# Antibody changes against a Sphingomonas methyltransferase family protein

The target was a protein-L-isoaspartate O-methyltransferase family protein from Sphingomonas, possibly one domain of it.

Target sequence: MTVQTPIPDFAAARAAMVESQLRPQGVTDPAVLDAMGSVPREKFLPPRTRPLAYVDRAVLMGDGRFLPAPAVLGSLLTQMMP

Starting antibody Fv, each chain numbered sequentially: VH: QVQLVQSGAEVKKPGSSVKVSCKASGGTFSLYTISWVRQAPGQGLEWMGSIFILIAFTNYAQKFQGRVTITADESTSTAYMELSSLRSEDTAVYYCARLRISVLAHWGQGTLVTVSS VL: DIQMTQSPSSVSASVGDRVTITCRASQGISIHLNWYQQKPGKAPKLLIYAADKLESGVPSRFSGSGSGTDFTLTISSLQPEDFATYYCQQNTDDYTFGQGTKVEIK

Predicted structure:
Amino acid sequence: MTVQTPIPDFAAARAAMVESQLRPQGVTDPAVLDAMGSVPREKFLPPRTRPLAYVDRAVLMGDGRFLPAPAVLGSLLTQMMP
Amino acid sequence: QVQLVQSGAEVKKPGSSVKVSCKASGGTFSLYTISWVRQAPGQGLEWMGSIFILIAFTNYAQKFQGRVTITADESTSTAYMELSSLRSEDTAVYYCARLRISVLAHWGQGTLVTVSS
Amino acid sequence: DIQMTQSPSSVSASVGDRVTITCRASQGISIHLNWYQQKPGKAPKLLIYAADKLESGVPSRFSGSGSGTDFTLTISSLQPEDFATYYCQQNTDDYTFGQGTKVEIK
């Protein structure tokens, strides 16, 4: 009998990220929130770190590079907008 | 308001390709995620894939992997869907839609593609 | 992949009737389910998202409920303009649609 690990509910974590990380940290532009709430952070991560996709910190992508913390990325996207 | 206007109807032969356009207005195009959904006559809806414009990040439905290419041109605020190796069962209305936090909230008017020999 | 099954395939009802459409997912999808209305010759229109949240501009006679695998769309008092086909759709990772339920007005 094989034990199956539950698949993380990334869709729920992504929605919670918008409400519990982005808005409280001042990321409030609707276009940025819509984008962050639609783009799957987990698909940028190797399997080992994928469960950490929505923690409020930078996540190792492999090769020594990091995916920025959600609020950091949200702030950068806000600054790039006209 | 976000508006999506698609290119006109097309008639194609089996084995050829079609490229449908979706021009967006009313927002910040580079931050859009555009999905493509098709509907064969008398049938239901079928998601094909999406693109996050800013970095050209694409996701394709497994059924269409290898045949569909989704692209965008930021200078014209236009997304494209190209489907290759067309067959008669690819006859459908092709819709583009913009995601709002992973929900297909704004839809184009649809583009009929007819594949006939 | 996650299959979505709608019931019934069609319903014929009178103006003022309460209409209920169900949608079942082949595995748990939490609340990641949306409802769309499509009239002939038109693009689908979002009605309900996240199982029970009403999209802006949608009449309050529409409501959604459910979580996990079983979901319901309810029209509390059917109006003539509600003649359409209704689709459920899950958006956990990929997107899959139910086969549709056609609502016909008597």

Every structure and binding effect described here was computed rather than measured.

## Heavy isoleucine 55 to glycine, light serine 30 to glycine

For complex formation, the predicted consequence of these changes was a loss. Heavy Ile55, in CDR-H2, had rested against target Phe44, while light Ser30 grazed target Asp9. Glycine has no side chain to offer either, although the mutant's placement was too uncertain to show what happened.

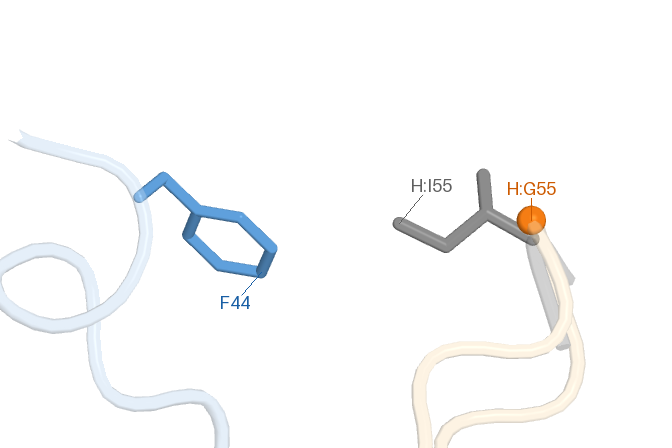
Heavy isoleucine 55 to glycine near target Phe44, with the old side chain gray, the new residue orange and the target blue. Here and below, any dashes link polar atoms that lie close in one sampled model; some don't hold up in repeat predictions, and the text doesn't count them.

## Heavy threonine 28 to histidine, heavy leucine 31 to aspartate

Placed in the running best, this pair seemed highly unfavorable to predicted binding. In CDR-H1, Thr28 had brushed target Met81, and Leu31 had covered target Ala31, Val32, Ala35 and Met81. No reliable pose emerged, but burying a charge against that greasy patch was probably costly.

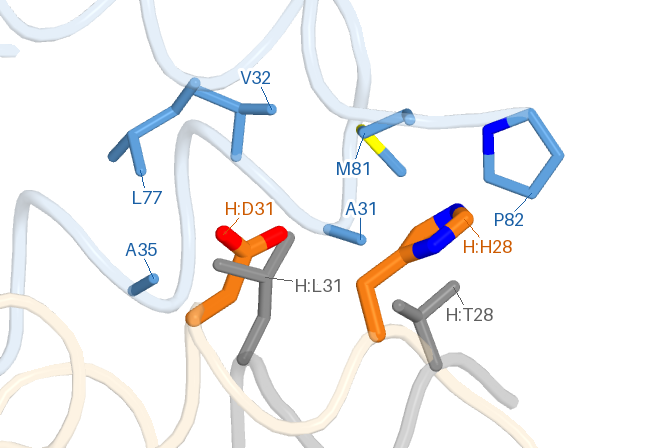
Heavy leucine 31 to aspartate and threonine 28 to histidine, with target Ala31, Val32, Ala35 and Met81.

## Heavy leucine 31 to phenylalanine, heavy threonine 33 to tryptophan, light asparagine 91 to valine

With these changes, modelled recognition deteriorated sharply, leaving no trustworthy pose. Heavy Thr33 had only skimmed target Ser38 and Val39, and light Asn91 target Ala11. The new rings in CDR-H1 may have crowded the target helix.

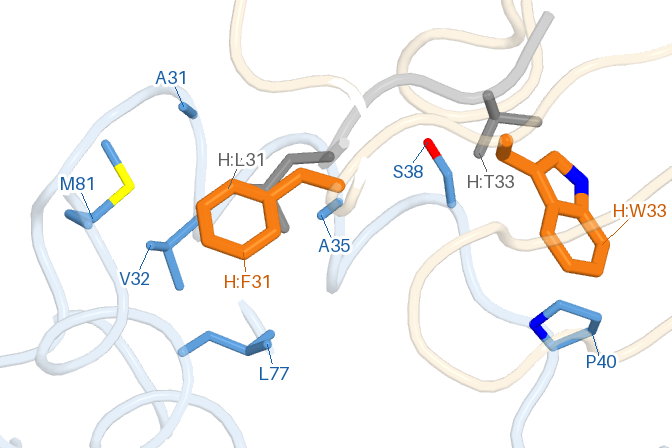
Heavy leucine 31 to phenylalanine and threonine 33 to tryptophan, with target Ala35, Ser38 and Met81.

## Heavy arginine 98 to threonine, heavy isoleucine 101 to arginine, light histidine 32 to tyrosine

The prediction was that this trio greatly weakened binding. In CDR-H3, Arg98 had formed a salt bridge with target Asp34, and Ile101 had lain against target Asp34 and Gly37. Light His32 had hydrogen-bonded to target Asp9. With no dependable pose, the blame could not be divided.

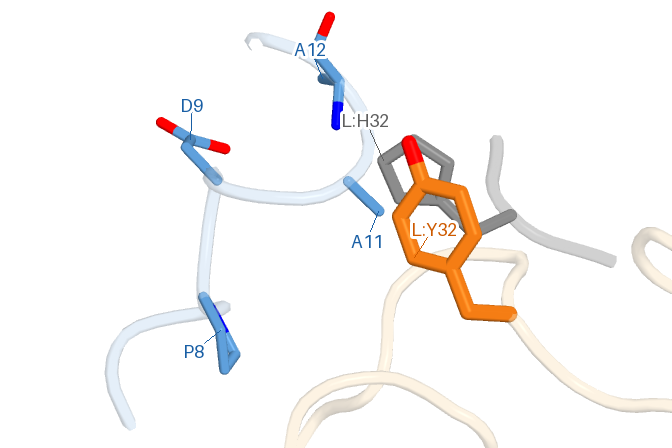
Light histidine 32 to tyrosine, with target Asp9, Ala11 and Ala12.

## Heavy isoleucine 101 to valine, light threonine 92 to valine

In predicted binding, this mutant was a long step backward, and its position was unresolved. Light Thr92 had scarcely reached target Ala11, so I suspected the shorter heavy residue 101, which might have covered less of the target helix.

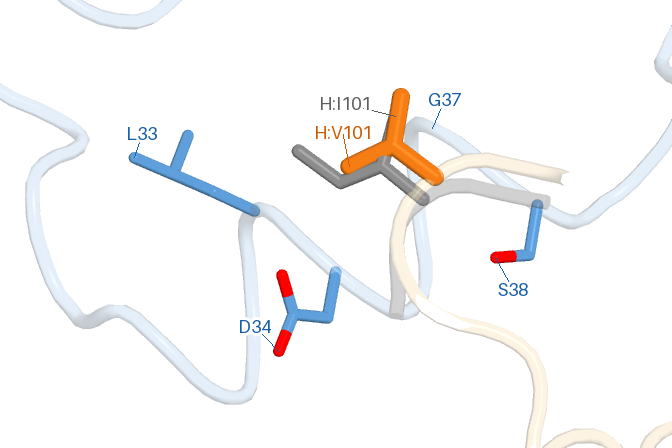
Heavy isoleucine 101 to valine, with target Leu33, Asp34, Gly37 and Ser38.

## Heavy leucine 31 to methionine, heavy phenylalanine 57 to valine

The computed consequence was a large loss, without a credible pose. Phe57, in CDR-H2, had contacted target Pro40, Lys43 and Phe44. Both replacements were hydrophobic, so shape may have mattered: valine is short, and methionine lacks leucine's branch.

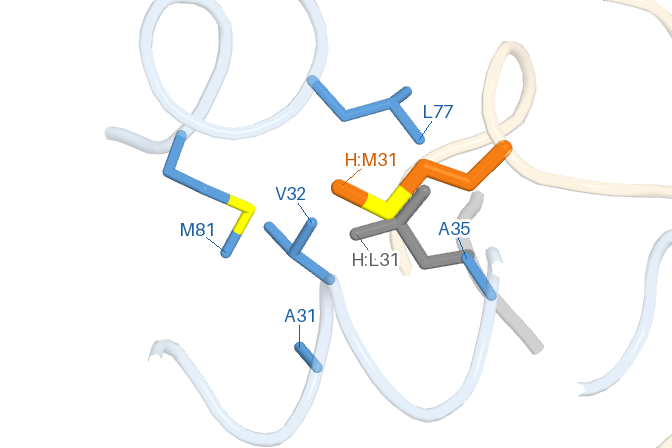
Heavy leucine 31 to methionine, with target Ala31, Val32, Ala35 and Met81.

## Heavy arginine 98 to isoleucine, heavy isoleucine 101 to valine

These changes appeared strongly unfavorable to modelled binding, and docking remained uncertain. Isoleucine could not reproduce the salt bridge to target Asp34. Valine 101 had now featured in two setbacks, though never alone.

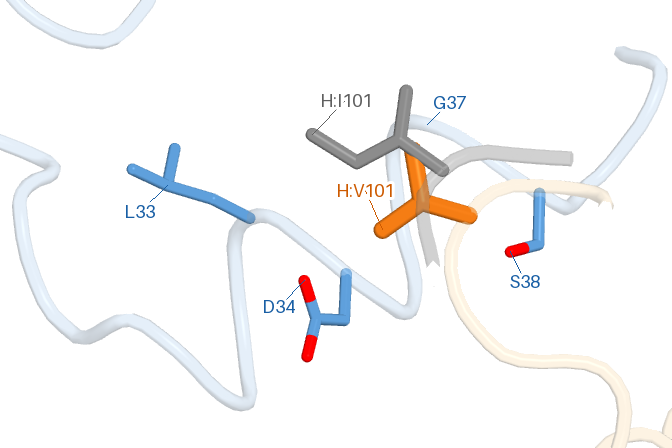
Heavy isoleucine 101 to valine, with target Asp34, Gly37 and Ser38.

## Heavy phenylalanine 57 to leucine, heavy isoleucine 101 to phenylalanine

With this pair, predicted recognition improved, and the mutant became the running best. Phe101 reached target Leu33 and added a backbone hydrogen bond to target Asp34, keeping the one to Ser38. Leu57 retained only target Phe44, which heavy Ile55 released. Elsewhere, heavy Leu31 gained target Leu77, and light Asp94 paired with target Lys43. The interface had apparently resettled, through either change or both.

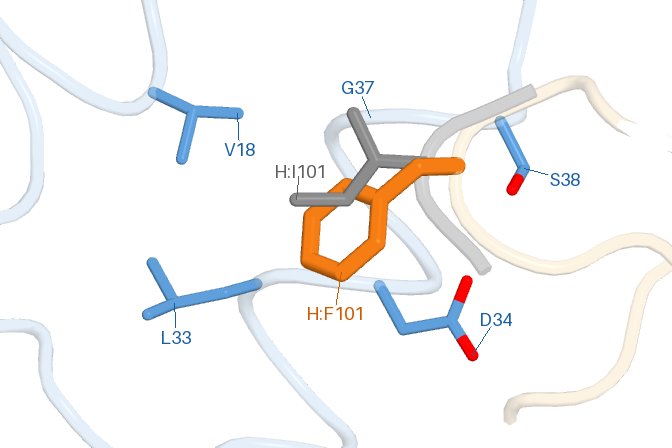
Heavy isoleucine 101 to phenylalanine, with target Val18, Leu33, Asp34 and Ser38.

## Heavy serine 30 to isoleucine, heavy threonine 33 to asparagine

The model suggested that these changes strengthened binding, and both were carried forward. Asn33 hydrogen-bonded to the backbone of target Ala35 and packed against Ser38, which threonine had merely skimmed. Its amide plausibly suited the exposed backbone there. Ile30, replacing a serine without steady contact, just reached target Met80. Heavy Phe52 shifted from target Ala35 toward Pro40 and Phe44, and heavy Leu54 gained target Val39.

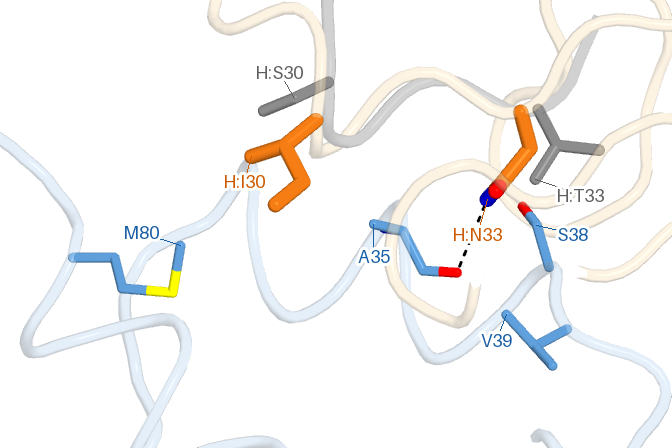
Heavy threonine 33 to asparagine and serine 30 to isoleucine, with target Ala35, Ser38 and Met80.

## Heavy tyrosine 32 to phenylalanine, heavy valine 103 to isoleucine, light threonine 92 to tyrosine

In predicted binding, this mutant improved on the running best and replaced it. Light Tyr92, in CDR-L3, packed against target Asp9, which threonine had only brushed, and hydrogen-bonded to the backbone of target Ile7. Neither heavy position touched the target steadily before or after, although indirect contributions remained possible.

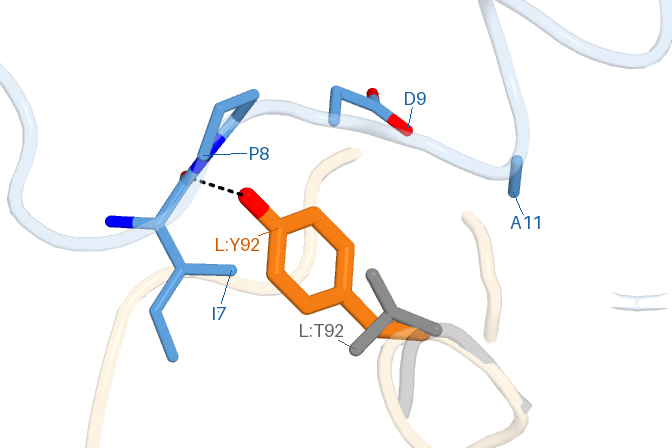
Light threonine 92 to tyrosine, with target Ile7, Pro8 and Asp9.

## Heavy leucine 57 to phenylalanine, light tyrosine 92 to tryptophan

The predicted effect on the complex was a steep loss. Light Trp92 lay against target Pro8 and Asp9 but, lacking tyrosine's hydroxyl, made no bond to Ile7. Heavy Phe57 traded target Met61 for Lys43. Meanwhile, heavy Phe52 lost target Ser38 and Phe44, and heavy Leu54 lost target Val39.

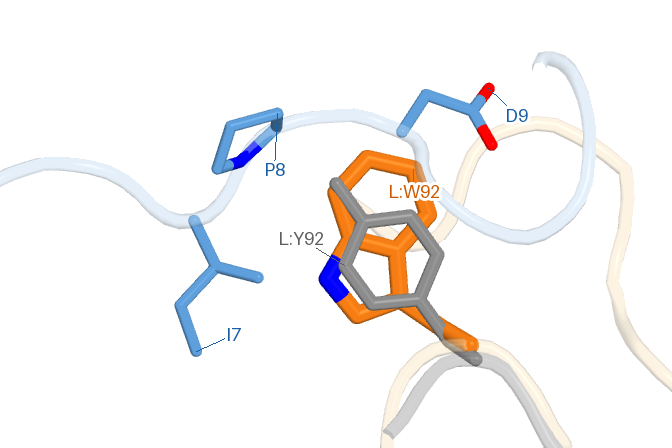
Light tyrosine 92 to tryptophan, with target Ile7, Pro8 and Asp9.

## Heavy leucine 31 to alanine, heavy leucine 99 to alanine, heavy arginine 100 to aspartate

Placed in the running best, these seemed very unfavorable to computed binding. Heavy Ala31 kept only target Leu77 from leucine's patch, and heavy Ala99 lost its packing against target Ser38. Asp100 put a negative charge beside target Asp34, which arginine had lightly touched. Thinner packing and repulsion probably combined.

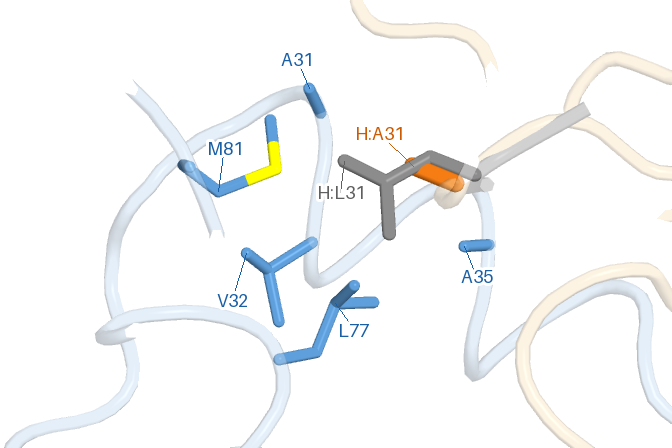
Heavy leucine 31 to alanine, with target Val32, Ala35, Leu77 and Met81.

## Heavy asparagine 59 to glutamine, heavy phenylalanine 101 to methionine

With these changes, predicted recognition continued essentially unaltered, and the running best stayed. Met101 exchanged target Leu33 for Ala15 and Val18 while preserving backbone hydrogen bonds to Asp34 and Ser38. Gln59 held target Lys43 and Phe44 more loosely than asparagine had, and the heavy Arg98 salt bridge disappeared. Gains and losses may have cancelled.

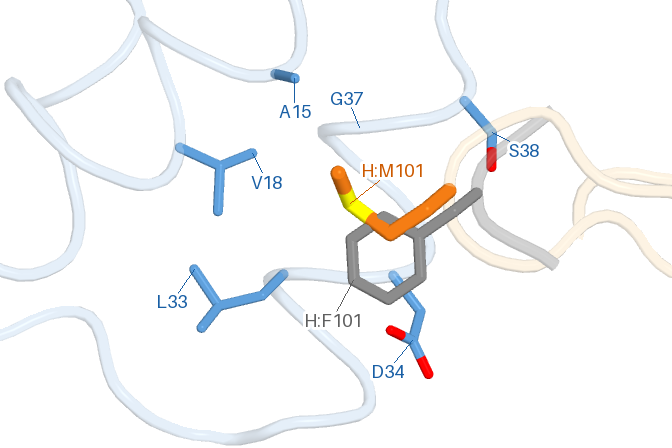
Heavy phenylalanine 101 to methionine, with target Ala15, Val18, Leu33 and Asp34.

## Heavy leucine 31 to asparagine, heavy phenylalanine 52 to histidine

The calculation indicated that this pair severely weakened binding, and it gave no firm pose. Phe52 had spanned target Ser38, Val39, Pro40 and Phe44. Both changes brought polar groups to largely nonpolar surfaces, probably shedding water without compensation.

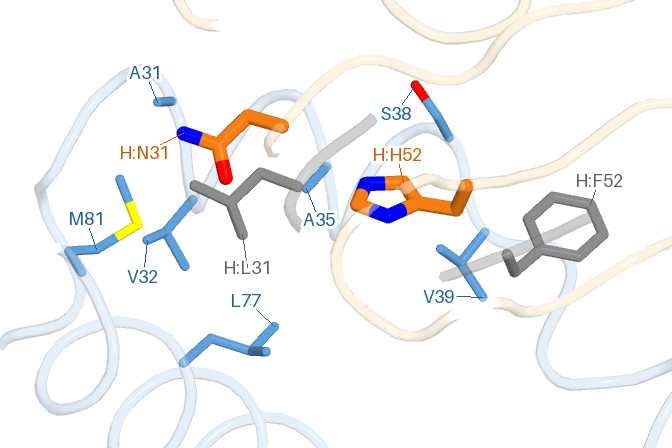
Heavy leucine 31 to asparagine and phenylalanine 52 to histidine, with target Ala35, Val39 and Met81.

## Heavy leucine 57 to phenylalanine, heavy arginine 100 to isoleucine

In modelled binding, this mutant fell far behind the running best, although Ile100 packed against target Asp34. Phe57 again swapped target Met61 for Lys43, and again heavy Phe52 lost target Phe44 and heavy Leu54 lost target Val39. That repetition suggested the ring at 57 disturbed its neighbors.

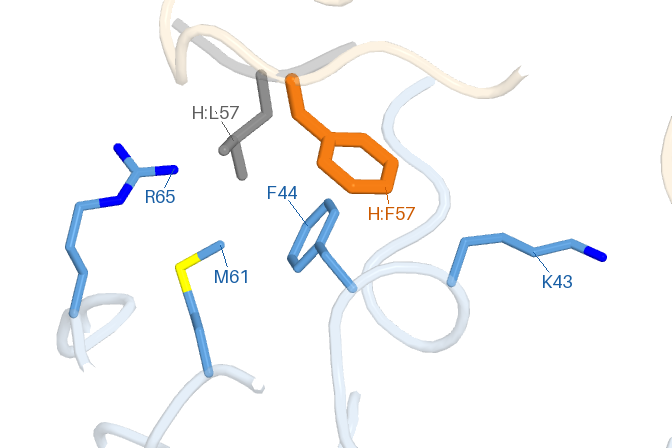
Heavy leucine 57 to phenylalanine, with target Lys43, Phe44 and Met61.

## Heavy isoleucine 55 to phenylalanine, heavy arginine 98 to histidine

The computed result was a major loss. Phe55 left isoleucine's place on target Phe44 and Leu67 for Val39 and Leu73, apparently displacing heavy Leu54 from both. His98, shorter than arginine and mostly uncharged, made no salt bridge to target Asp34.

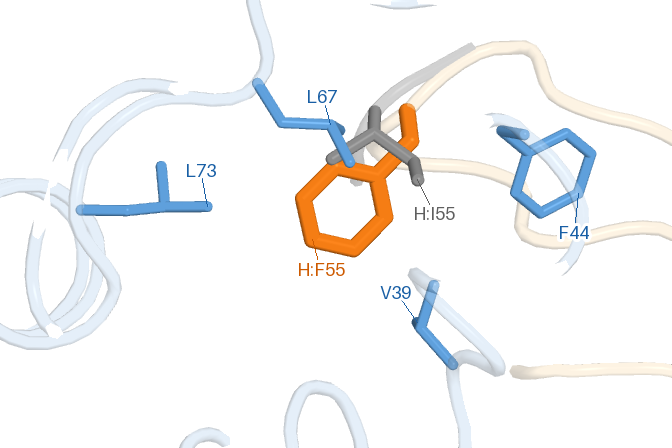
Heavy isoleucine 55 to phenylalanine, with target Val39, Phe44, Leu67 and Leu73.

## Heavy isoleucine 30 to serine, heavy asparagine 33 to threonine, heavy serine 102 to alanine

These changes seemed unfavorable to predicted binding. Ser30 lost the faint contact with target Met80, Thr33 lost the hydrogen bond to target Ala35, and heavy Phe52 slid back toward Ala35. Without serine's hydroxyl, Ala102 gave up bonds to target Arg14 and Gly37, keeping its backbone bond to Ser38. The missing hydrogen bonds likely contributed.

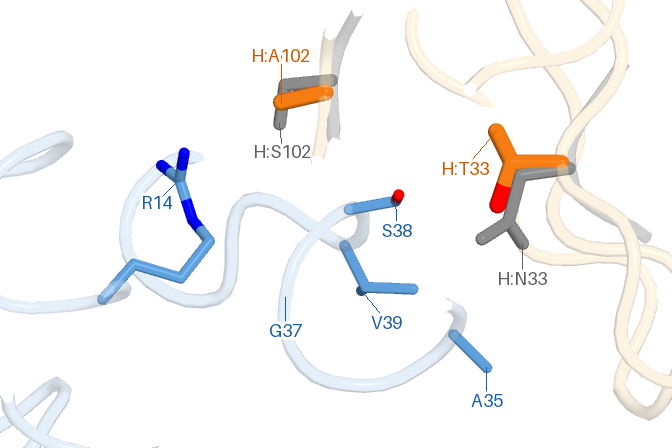
Heavy serine 102 to alanine and asparagine 33 to threonine, with target Arg14, Ala35 and Gly37.

## What the target wanted

The best design overall carried heavy Ile30, Phe32, Asn33, Leu57, Phe101 and Ile103, with light Tyr92. Its predicted binding was far better than the start's, and its modelled interface was confident.

Final sequence: VH: QVQLVQSGAEVKKPGSSVKVSCKASGGTFILFNISWVRQAPGQGLEWMGSIFILIALTNYAQKFQGRVTITADESTSTAYMELSSLRSEDTAVYYCARLRFSILAHWGQGTLVTVSS VL: DIQMTQSPSSVSASVGDRVTITCRASQGISIHLNWYQQKPGKAPKLLIYAADKLESGVPSRFSGSGSGTDFTLTISSLQPEDFATYYCQQNYDDYTFGQGTKVEIK

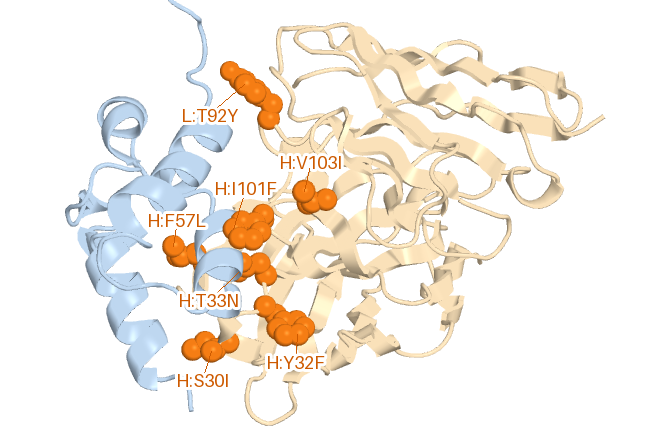
The final complex, with the target pale blue, the binder pale orange and changed side chains as orange spheres.

Changes always came in groups, so individual preferences were inferred. The predictions favored leucine at heavy 31 for the target patch from Ala31 to Ala35, with Leu77 and Met81. Around target Val39 and Phe44, they favored heavy Phe52 beside aliphatic Leu54, Ile55 and Leu57. Heavy 101 suited a large hydrophobic residue, phenylalanine or methionine.

Favored hydrogen bonds ran from heavy Asn33, heavy Ser102 and light Tyr92 to the target backbone, and from light His32 to target Asp9. Charges were complementary, with heavy Arg98 facing target Asp34 and light Asp93 and Asp94 facing target Lys43.

The predictions argued against replacing heavy Leu31 or Arg98, putting rings at heavy 55 or 57, using valine or arginine at heavy 101, bringing negative charge near target Asp34, and placing polar groups on the hydrophobic patches.